Side-chain requirements of a nanobody directed at a DUF3343 protein

A surface that mixes charged and hydrocarbon side chains poses a difficult chemical problem: a binder must displace water from the nonpolar groups without burying the neighbouring charges unpaired. The site considered here, on a DUF3343 domain-containing protein from a Clostridia bacterium, is such a surface, formed from helices and adjoining loops. All structures and binding outcomes that follow are computed, and none has been measured.

Target sequence: MGERVCLILTFYSSHFAIKLESVCQANDIPGKLIPVPRSISSSCGIALQAEVRDQEIIEQMAKEKGIEIEQVIAYKIEERKSILRSFFSGKSEK

Starting nanobody: QVQLVESGGGLVQVGGSLRLSCVVSGSVSNLLYLGWYRQAPGKRREMVADITRNGRTRYAGSVKGRFTISRDNAKKTSYLQMNNVKPEDTGVYYCRLLGSNPYWGQGTQVTVSS

Computed backbone of the complex, before any changes:
């Protein structure tokens, strides 16, 4: 469970992203298409969000299916608790 | 030529234990994930557990805490230890190797009786 860190894969074109999501689904590997996070520079606006534990198998499946990956990034997800903590520290309501 | 051979299935009493084994044979260059699936009568085949090459595990919620997957990379073998079995665990258990193409075993029957 990568509750604070996930895997983000970027692509040179959206059809690669769509194809790799489909390969993950067919193999019961968690993965979903998301808009590329603003902090990540990429060639297209669609990324695959996956679990860090699955990096090796996802890269292997992509290679075997001829799916070119641009970047593979371990990405820190903003915690909702962080947001709540910031909210609480800025207000005296409780 | 890749073969997956399951063994260890059979009849087990409710609350009992059973251990399934799956041996992978043939030339396989990437034993990335070894997994177990099951199919109950009238239901779709479902994932039970998988294990990465470096030993990280993932379980279906219905078996978490009762089943344990493990692997022996030297023997190209995965194991599914089934404890505290329930009637809903009855089905055909399939071993899976995820790599260049998904490979499946022939299945082994597990029947949980009261």
């Amino acid at each position: 469970m990568g509750e604070r860190v996930c895997l983000i894969l970027t692509f040179y074109s959206s059809h690669f992203a769509i194809k790799l999501e489909s390969v993950c689904q067919a193999n019961d590997i968690p993965g979903k298409l998301i808009p590329v996070p603003r902090s990540i520079s990429s060639s297209c606006g669609i990324a695959l969000q996956a679990e860090v534990r699955d990096q090796e198998i996802i890269e292997q499946m992509a290679k075997e299916k001829g799916i070119e990956i641009e970047q593979v990034i371990a990405y820190k997800i903003e915690e909702r608790k962080s947001i709540l903590r910031s909210f609480f520290s800025g207000k005296s309501e409780k | 030529q890749v073969q997956l051979v399951e063994s260890g299935g059979g009849l087990v009493q409710v609350g009992g234990s059973l251990r399934l084994s799956c041996v992978v044979s043939g030339s396989v260059s990437n034993l990335l994930y070894l997994g177990w699936y099951r199919q109950a009568p009238g239901k779709r085949r479902e994932m039970v557990a998988d294990i990465t090459r470096n030993g990280r595990t993932r379980y279906a919620g219905s078996v978490k805490g009762r089943f344990t997957i493990s692997r022996d990379n030297a023997k190209k073998t995965s194991y599914l230890q089934m404890n505290n079995v329930k009637p809903e665990d009855t089905g055909v258990y399939y071993c899976r190797l995820l790599g260049s193409n998904p490979y499946w075993g022939q299945g082994t029957q597990v029947t949980v009786s009261s």

Residues are numbered sequentially along each chain, not by an antibody convention. In the starting model, binder L32, Y33 and L98 gather around target I57. Binder D50, R53, R58 and R96 form salt bridges with target R53, E56, the E51 and D54 pair, and D28, respectively. Each mutant is made from, and compared with, the best design so far, called the template.

1. Y33F, in CDR1, leaves predicted binding about the same. The tyrosine packs against target I29 and I57 and hydrogen-bonds to target D54 and the backbone of target R53. Phenylalanine lacks the hydroxyl and instead rests against target R53, D54 and I57, which suggests that those hydrogen bonds bring little net benefit. The template is unchanged.

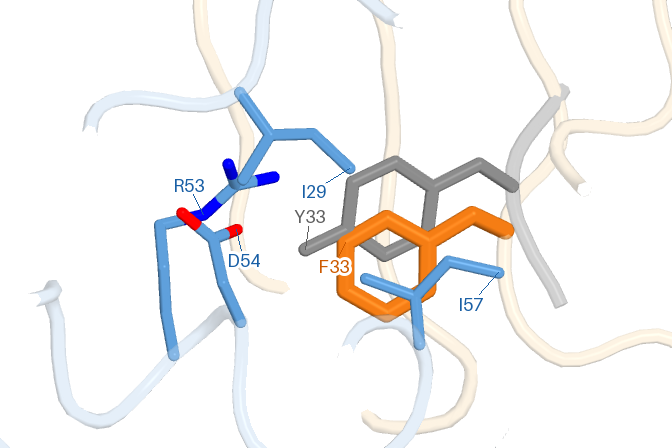
Y33F beside target I29, R53, D54 and I57, with the old side chain gray, the new one orange and target residues blue. In every panel, a dashed line is a polar contact in that particular model; the text follows the consensus of the predictions, so the two can differ.

2. With T57A, in CDR2, predicted affinity is much higher. Threonine and alanine both only graze target R53. Elsewhere, binder R96 trades its salt bridge with target D28 for a hydrogen bond to the backbone of target N27. These contacts do not readily explain so large a gain. The mutant becomes the template.

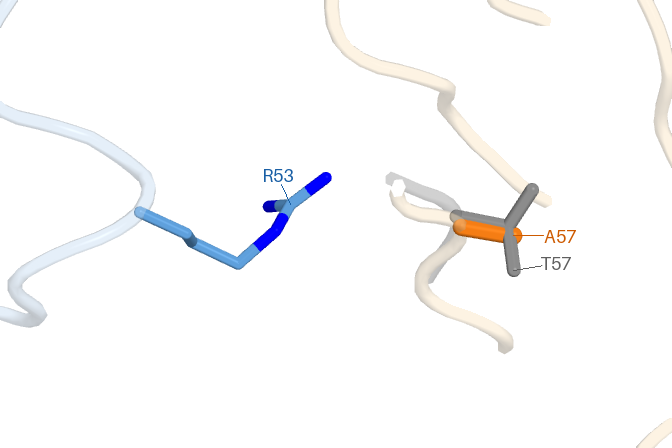
T57A and target R53.

3. Y33F/R96L is predicted to bind much more weakly and is discarded. The mutations remove the hydrogen-bonding hydroxyl of binder Y33 and the CDR3 arginine that reaches the backbone of target N27, and no reliable complex emerges. Since Y33F alone is neutral, R96L is the likelier cause, although that comparison predates T57A.

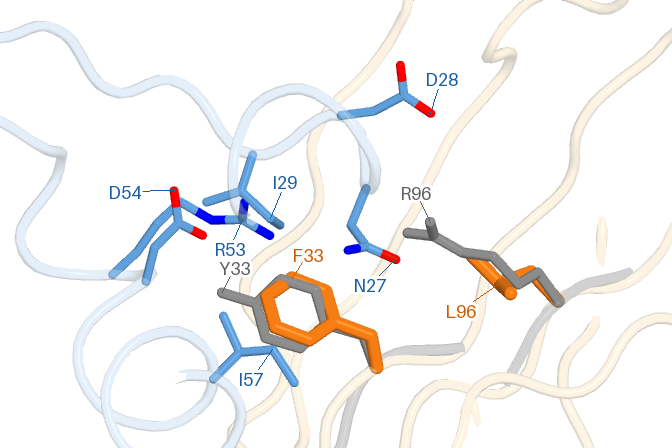
Y33F/R96L overlaid on the template's pose, with target N27, D28, I29, R53, D54 and I57.

4. R56D, in CDR2, lowers predicted affinity. The backbone hydrogen bond to target R53 survives, and aspartate replaces a close approach of like charges with packing and a salt bridge. This looks favorable locally, but binder Y33 and L98 lose their packing against target I29 and N27, respectively, and binder R96 rearranges. Those shifts may outweigh the new ion pair, and arginine stays.

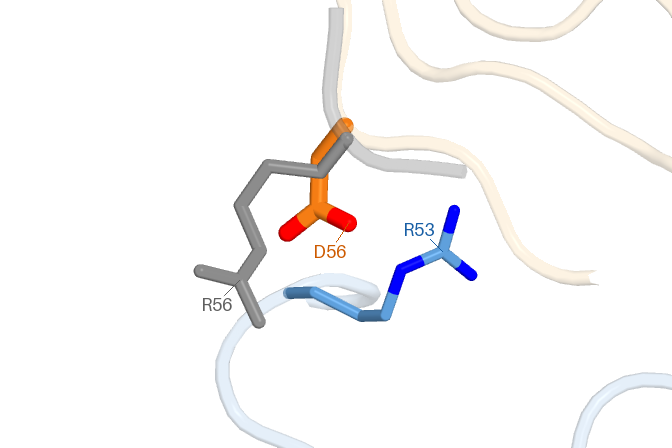
R56D beside target R53.

5. For R58F, also in CDR2, predicted binding is much weaker. The arginine lies against target P30 and R53 and forms salt bridges with target E51 and D54. The mutant cannot be placed with confidence, plausibly because an aromatic ring offers nothing to those carboxylates. It is set aside.

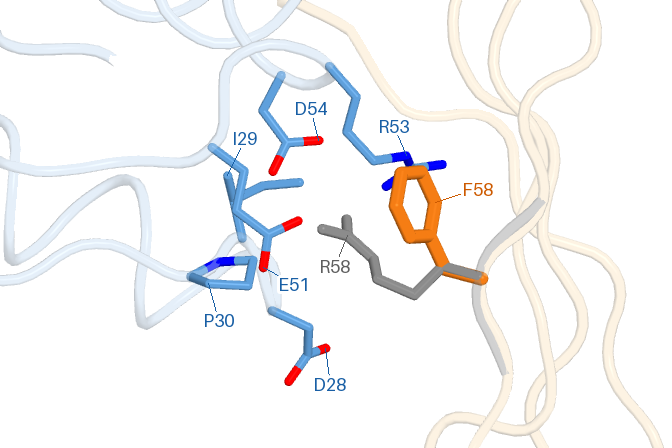
R58F overlaid on the template's pose, near target P30, E51, R53 and D54.

6. The CDR1 mutant L32V is predicted to bind much more weakly. Leucine spans target E56, I57 and Q60, whereas the shorter valine no longer reaches Q60. Contacts also shift elsewhere, with binder L98 leaving target N27. Lost reach along the helix is a reasonable explanation, and leucine is retained.

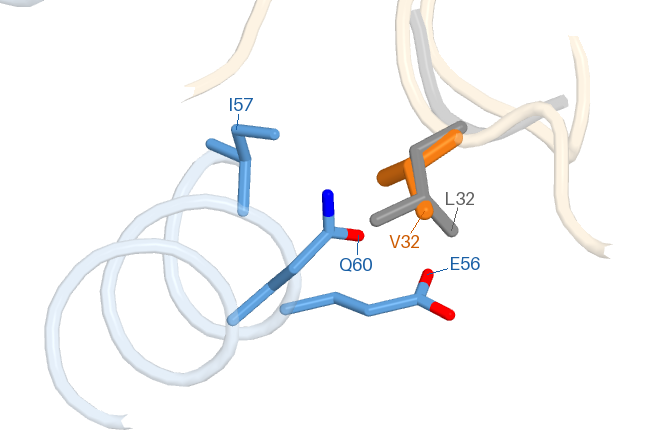
L32V with target E56, I57 and Q60.

7. L32Y gives much lower predicted affinity and is not kept. Despite its size, tyrosine merely brushes target Q60 and gives up the packing against target E56 and I57. Taken with valine, this suggests that the position depends on the shape of leucine, for which added bulk is no substitute.

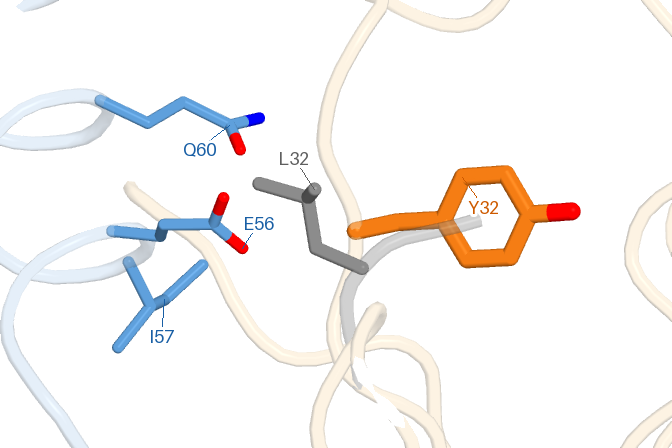
L32Y with target E56, I57 and Q60.

8. R58N makes predicted binding much weaker, and no dependable pose is found. Asparagine is polar, but it is short and neutral and cannot reproduce the salt bridges with target E51 and D54. As both an aromatic ring and an amide fail here, the charge and length of arginine probably matter. The template keeps it.

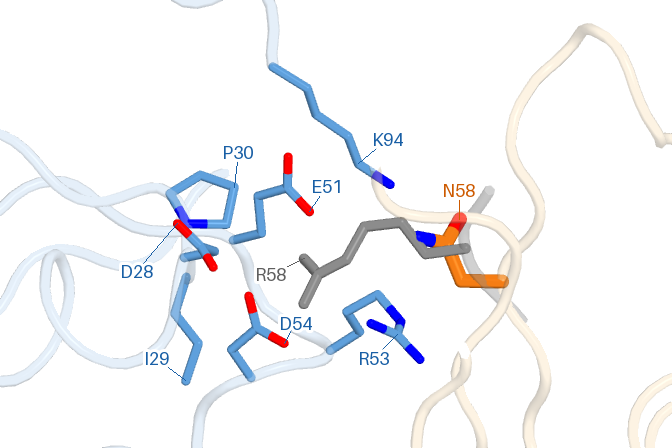
R58N near target P30, E51, R53 and D54.

9. Predicted affinity is much lower for T52Y/P102L, which is dropped. In the template, T52 of CDR2 has only marginal contact with target R53, as does P102 of CDR3 with target N27. The mutant yields no trustworthy complex. Crowding by tyrosine or loosening of the loop without proline could be responsible, and the pair does not separate them.

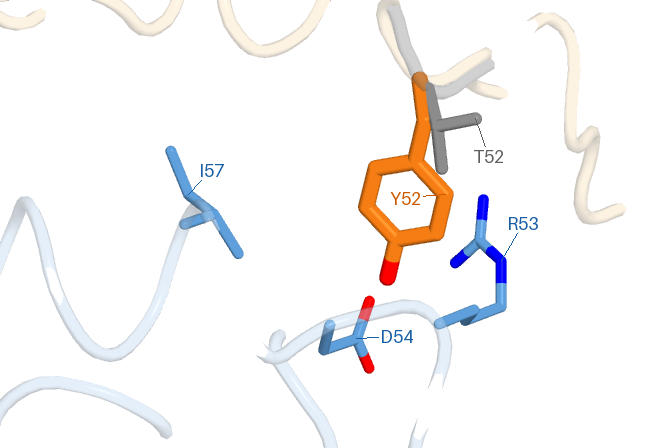
T52Y overlaid on the template's pose, with target R53, D54 and I57.

10. With L98R, in CDR3, the nanobody is predicted to bind much more weakly. Leucine sits against target N27, I29 and I57, while the mutant has no well-defined placement. Pushing a charge against these isoleucines would presumably cost hydration with little in return, and leucine remains.

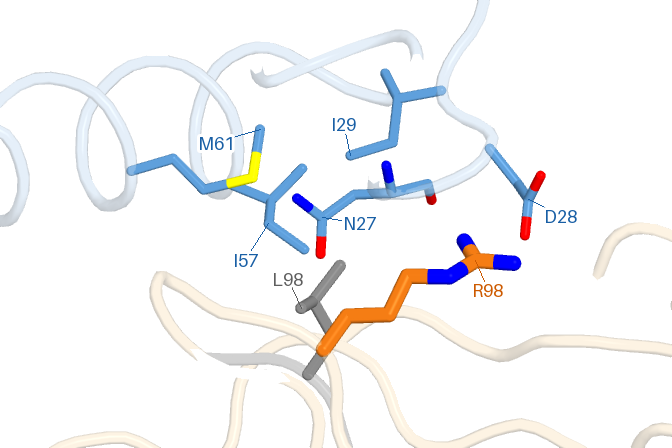
L98R among target N27, D28, I29, I57 and M61.

11. R56S weakens predicted binding and is not adopted. Serine preserves the backbone hydrogen bond to target R53 and adds one from its side chain. As with aspartate, however, binder Y33 slips from target I29, binder L98 from target N27, and binder R96 from that asparagine's backbone. Arginine may therefore support the overall seating despite the nearby like charge.

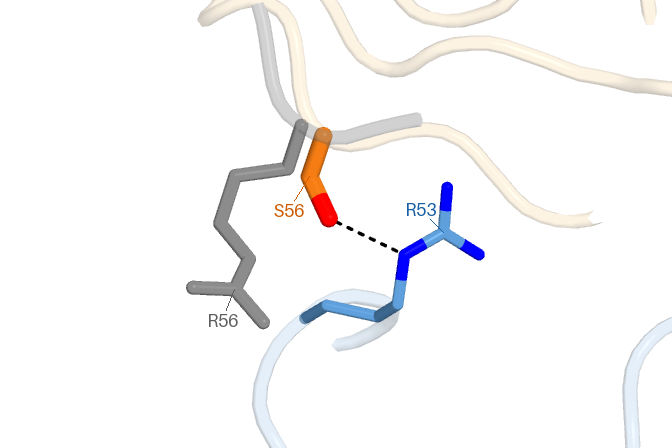
R56S beside target R53.

12. For T52N, predicted affinity is much lower. Where threonine hardly meets target R53, asparagine hydrogen-bonds to its backbone. Meanwhile, packing against target I29 and N27 is reduced, and binder R96 returns to target D28. The new bond may come at the price of a poorer overall fit, so threonine stays.

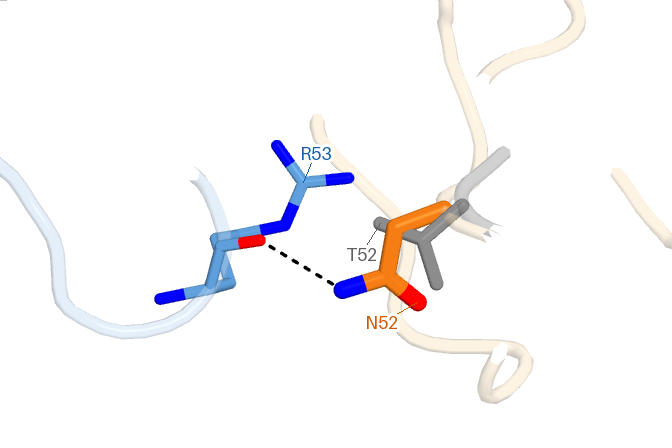
T52N and target R53.

13. The CDR2 mutant D50W/R53F is predicted to bind much more weakly and is rejected. In the template, binder D50 pairs with target R53, and binder R53 with target E56. Aromatic side chains can form neither salt bridge, and the complex is no longer modelled with confidence. Lost charge pairing or added bulk may be the cause, but neither mutation can be singled out.

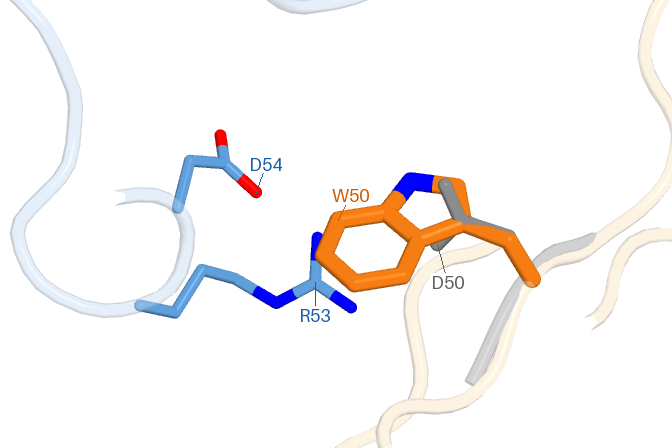
D50W overlaid on the template's pose, with target R53 and D54.

14. Y33L raises predicted affinity. Leucine gives up the tyrosine's packing and hydrogen bonds and only skims target I29 and R53, while binder T52 now settles against target R53. Together with Y33F, this implies that the hydroxyl is dispensable, and removing the ring may let CDR2 sit closer. The template now carries Y33L/T57A.

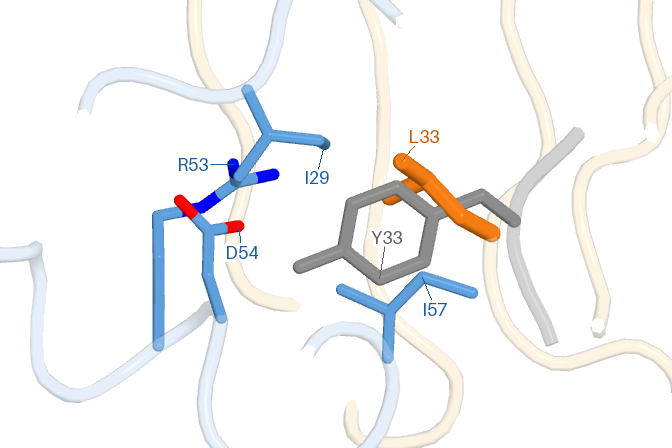
Y33L with target I29, R53, D54 and I57.

15. With L98M/S100D, in CDR3, predicted binding is much weaker. The template's L98 contacts target N27, I29, I57 and M61, and its S100 lies against target E64. The mutant has no credible pose. Aspartate could repel that glutamate, and flexible methionine could fit less snugly than leucine, but their effects are not isolated. Neither is kept.

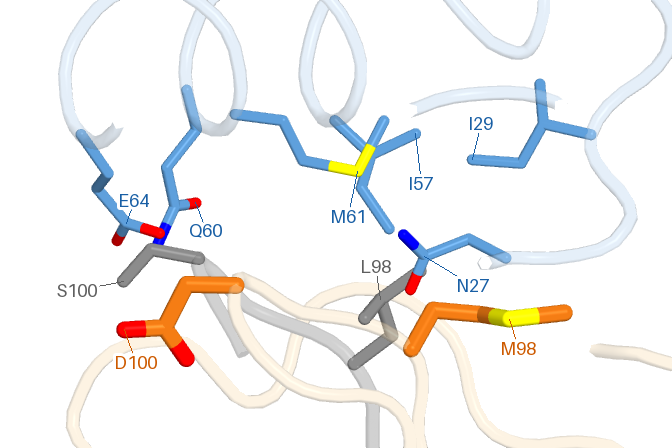
L98M/S100D with target N27, I29, I57, Q60, M61 and E64.

16. T52L leads to much lower predicted affinity, leaving the template as it is. Leucine packs against target R53 just as threonine does, but binder L98 loses its hold on target I29 and I57. Every replacement tried at binder position 52 is larger than threonine, so extra bulk here may disturb the seating of CDR3.

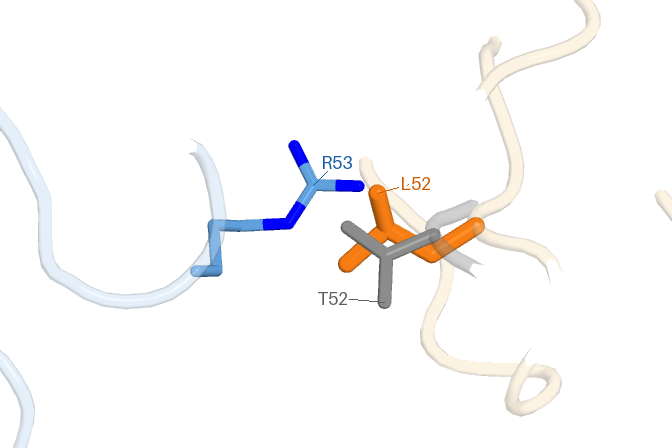
T52L beside target R53.

17. G99S/S100G, in CDR3, is predicted to bind more tightly. Binder position 99 stays in light contact with target I57 and Q60. At position 100, packing against target E64 gives way to glancing contact with target I57, Q60, M61 and E64. No new interaction explains the gain, though moving the glycine may help the loop follow the helix. Both mutations enter the template, with their separate contributions unknown.

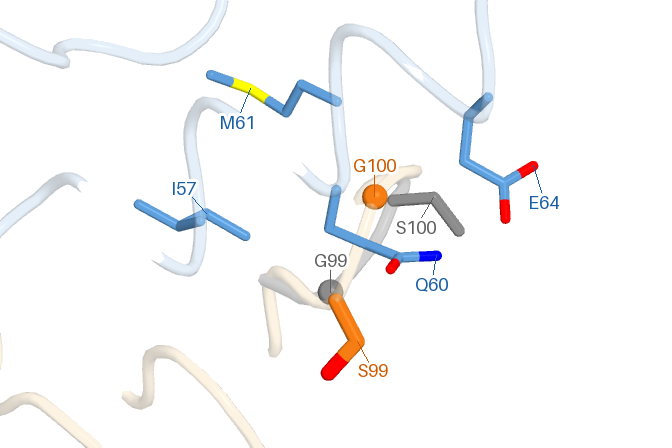
G99S/S100G with target I57, Q60, M61 and E64.

18. G100T makes predicted binding weaker. Threonine presses against target Q60 and E64, which glycine only approaches, so more contact is not necessarily better. The loop may need the small size or backbone freedom of glycine, which is retained.

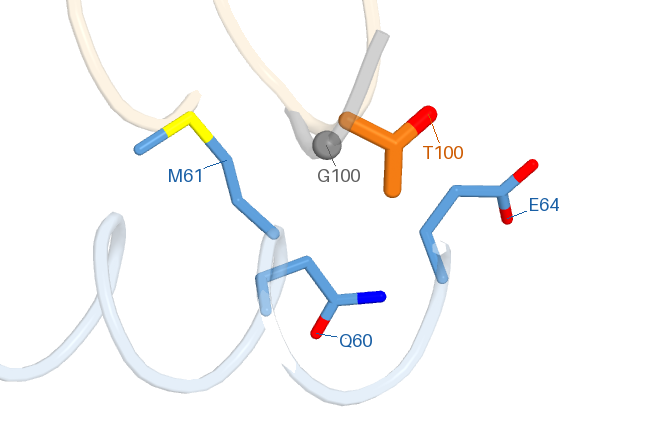
G100T with target Q60, M61 and E64.

The best design overall is Y33L/T57A/G99S/S100G. It is predicted to bind much more tightly than the starting nanobody, and its interface is modelled with confidence.

Final sequence: QVQLVESGGGLVQVGGSLRLSCVVSGSVSNLLLLGWYRQAPGKRREMVADITRNGRARYAGSVKGRFTISRDNAKKTSYLQMNNVKPEDTGVYYCRLLSGNPYWGQGTQVTVSS

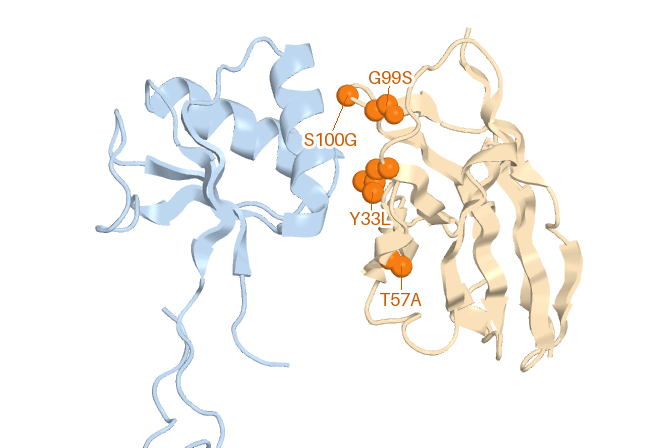
The final complex, with the target pale blue, the binder pale orange and side chains that differ from the start as orange spheres.

The predictions favor aliphatic packing around target I57, bordered by matched charges. Binder L32 covers target E56, I57 and Q60, and binder L98 covers target N27, I29 and I57. Among the charged positions, the evidence is clearest for binder R58, whose long cationic side chain reaches target E51 and D54. Binder D50 and R53 pair with target R53 and E56, and binder R96 bonds to the backbone of target N27, although their importance is inferred only from double mutants. Framework Y37 of the binder hydrogen-bonds to target D28 but is untested.

Around these positions, the models mostly prefer modest side chains on the binder: leucine at 33, threonine at 52, alanine at 57, and serine followed by glycine at 99 and 100, with arginine kept at 56. They disfavor neutral residues at 58, a positive charge at 98, a shorter or aromatic residue at 32, and added bulk at 52 or 100. An extra hydrogen bond or salt bridge to target R53 is not expected to strengthen binding when it comes with lost packing elsewhere.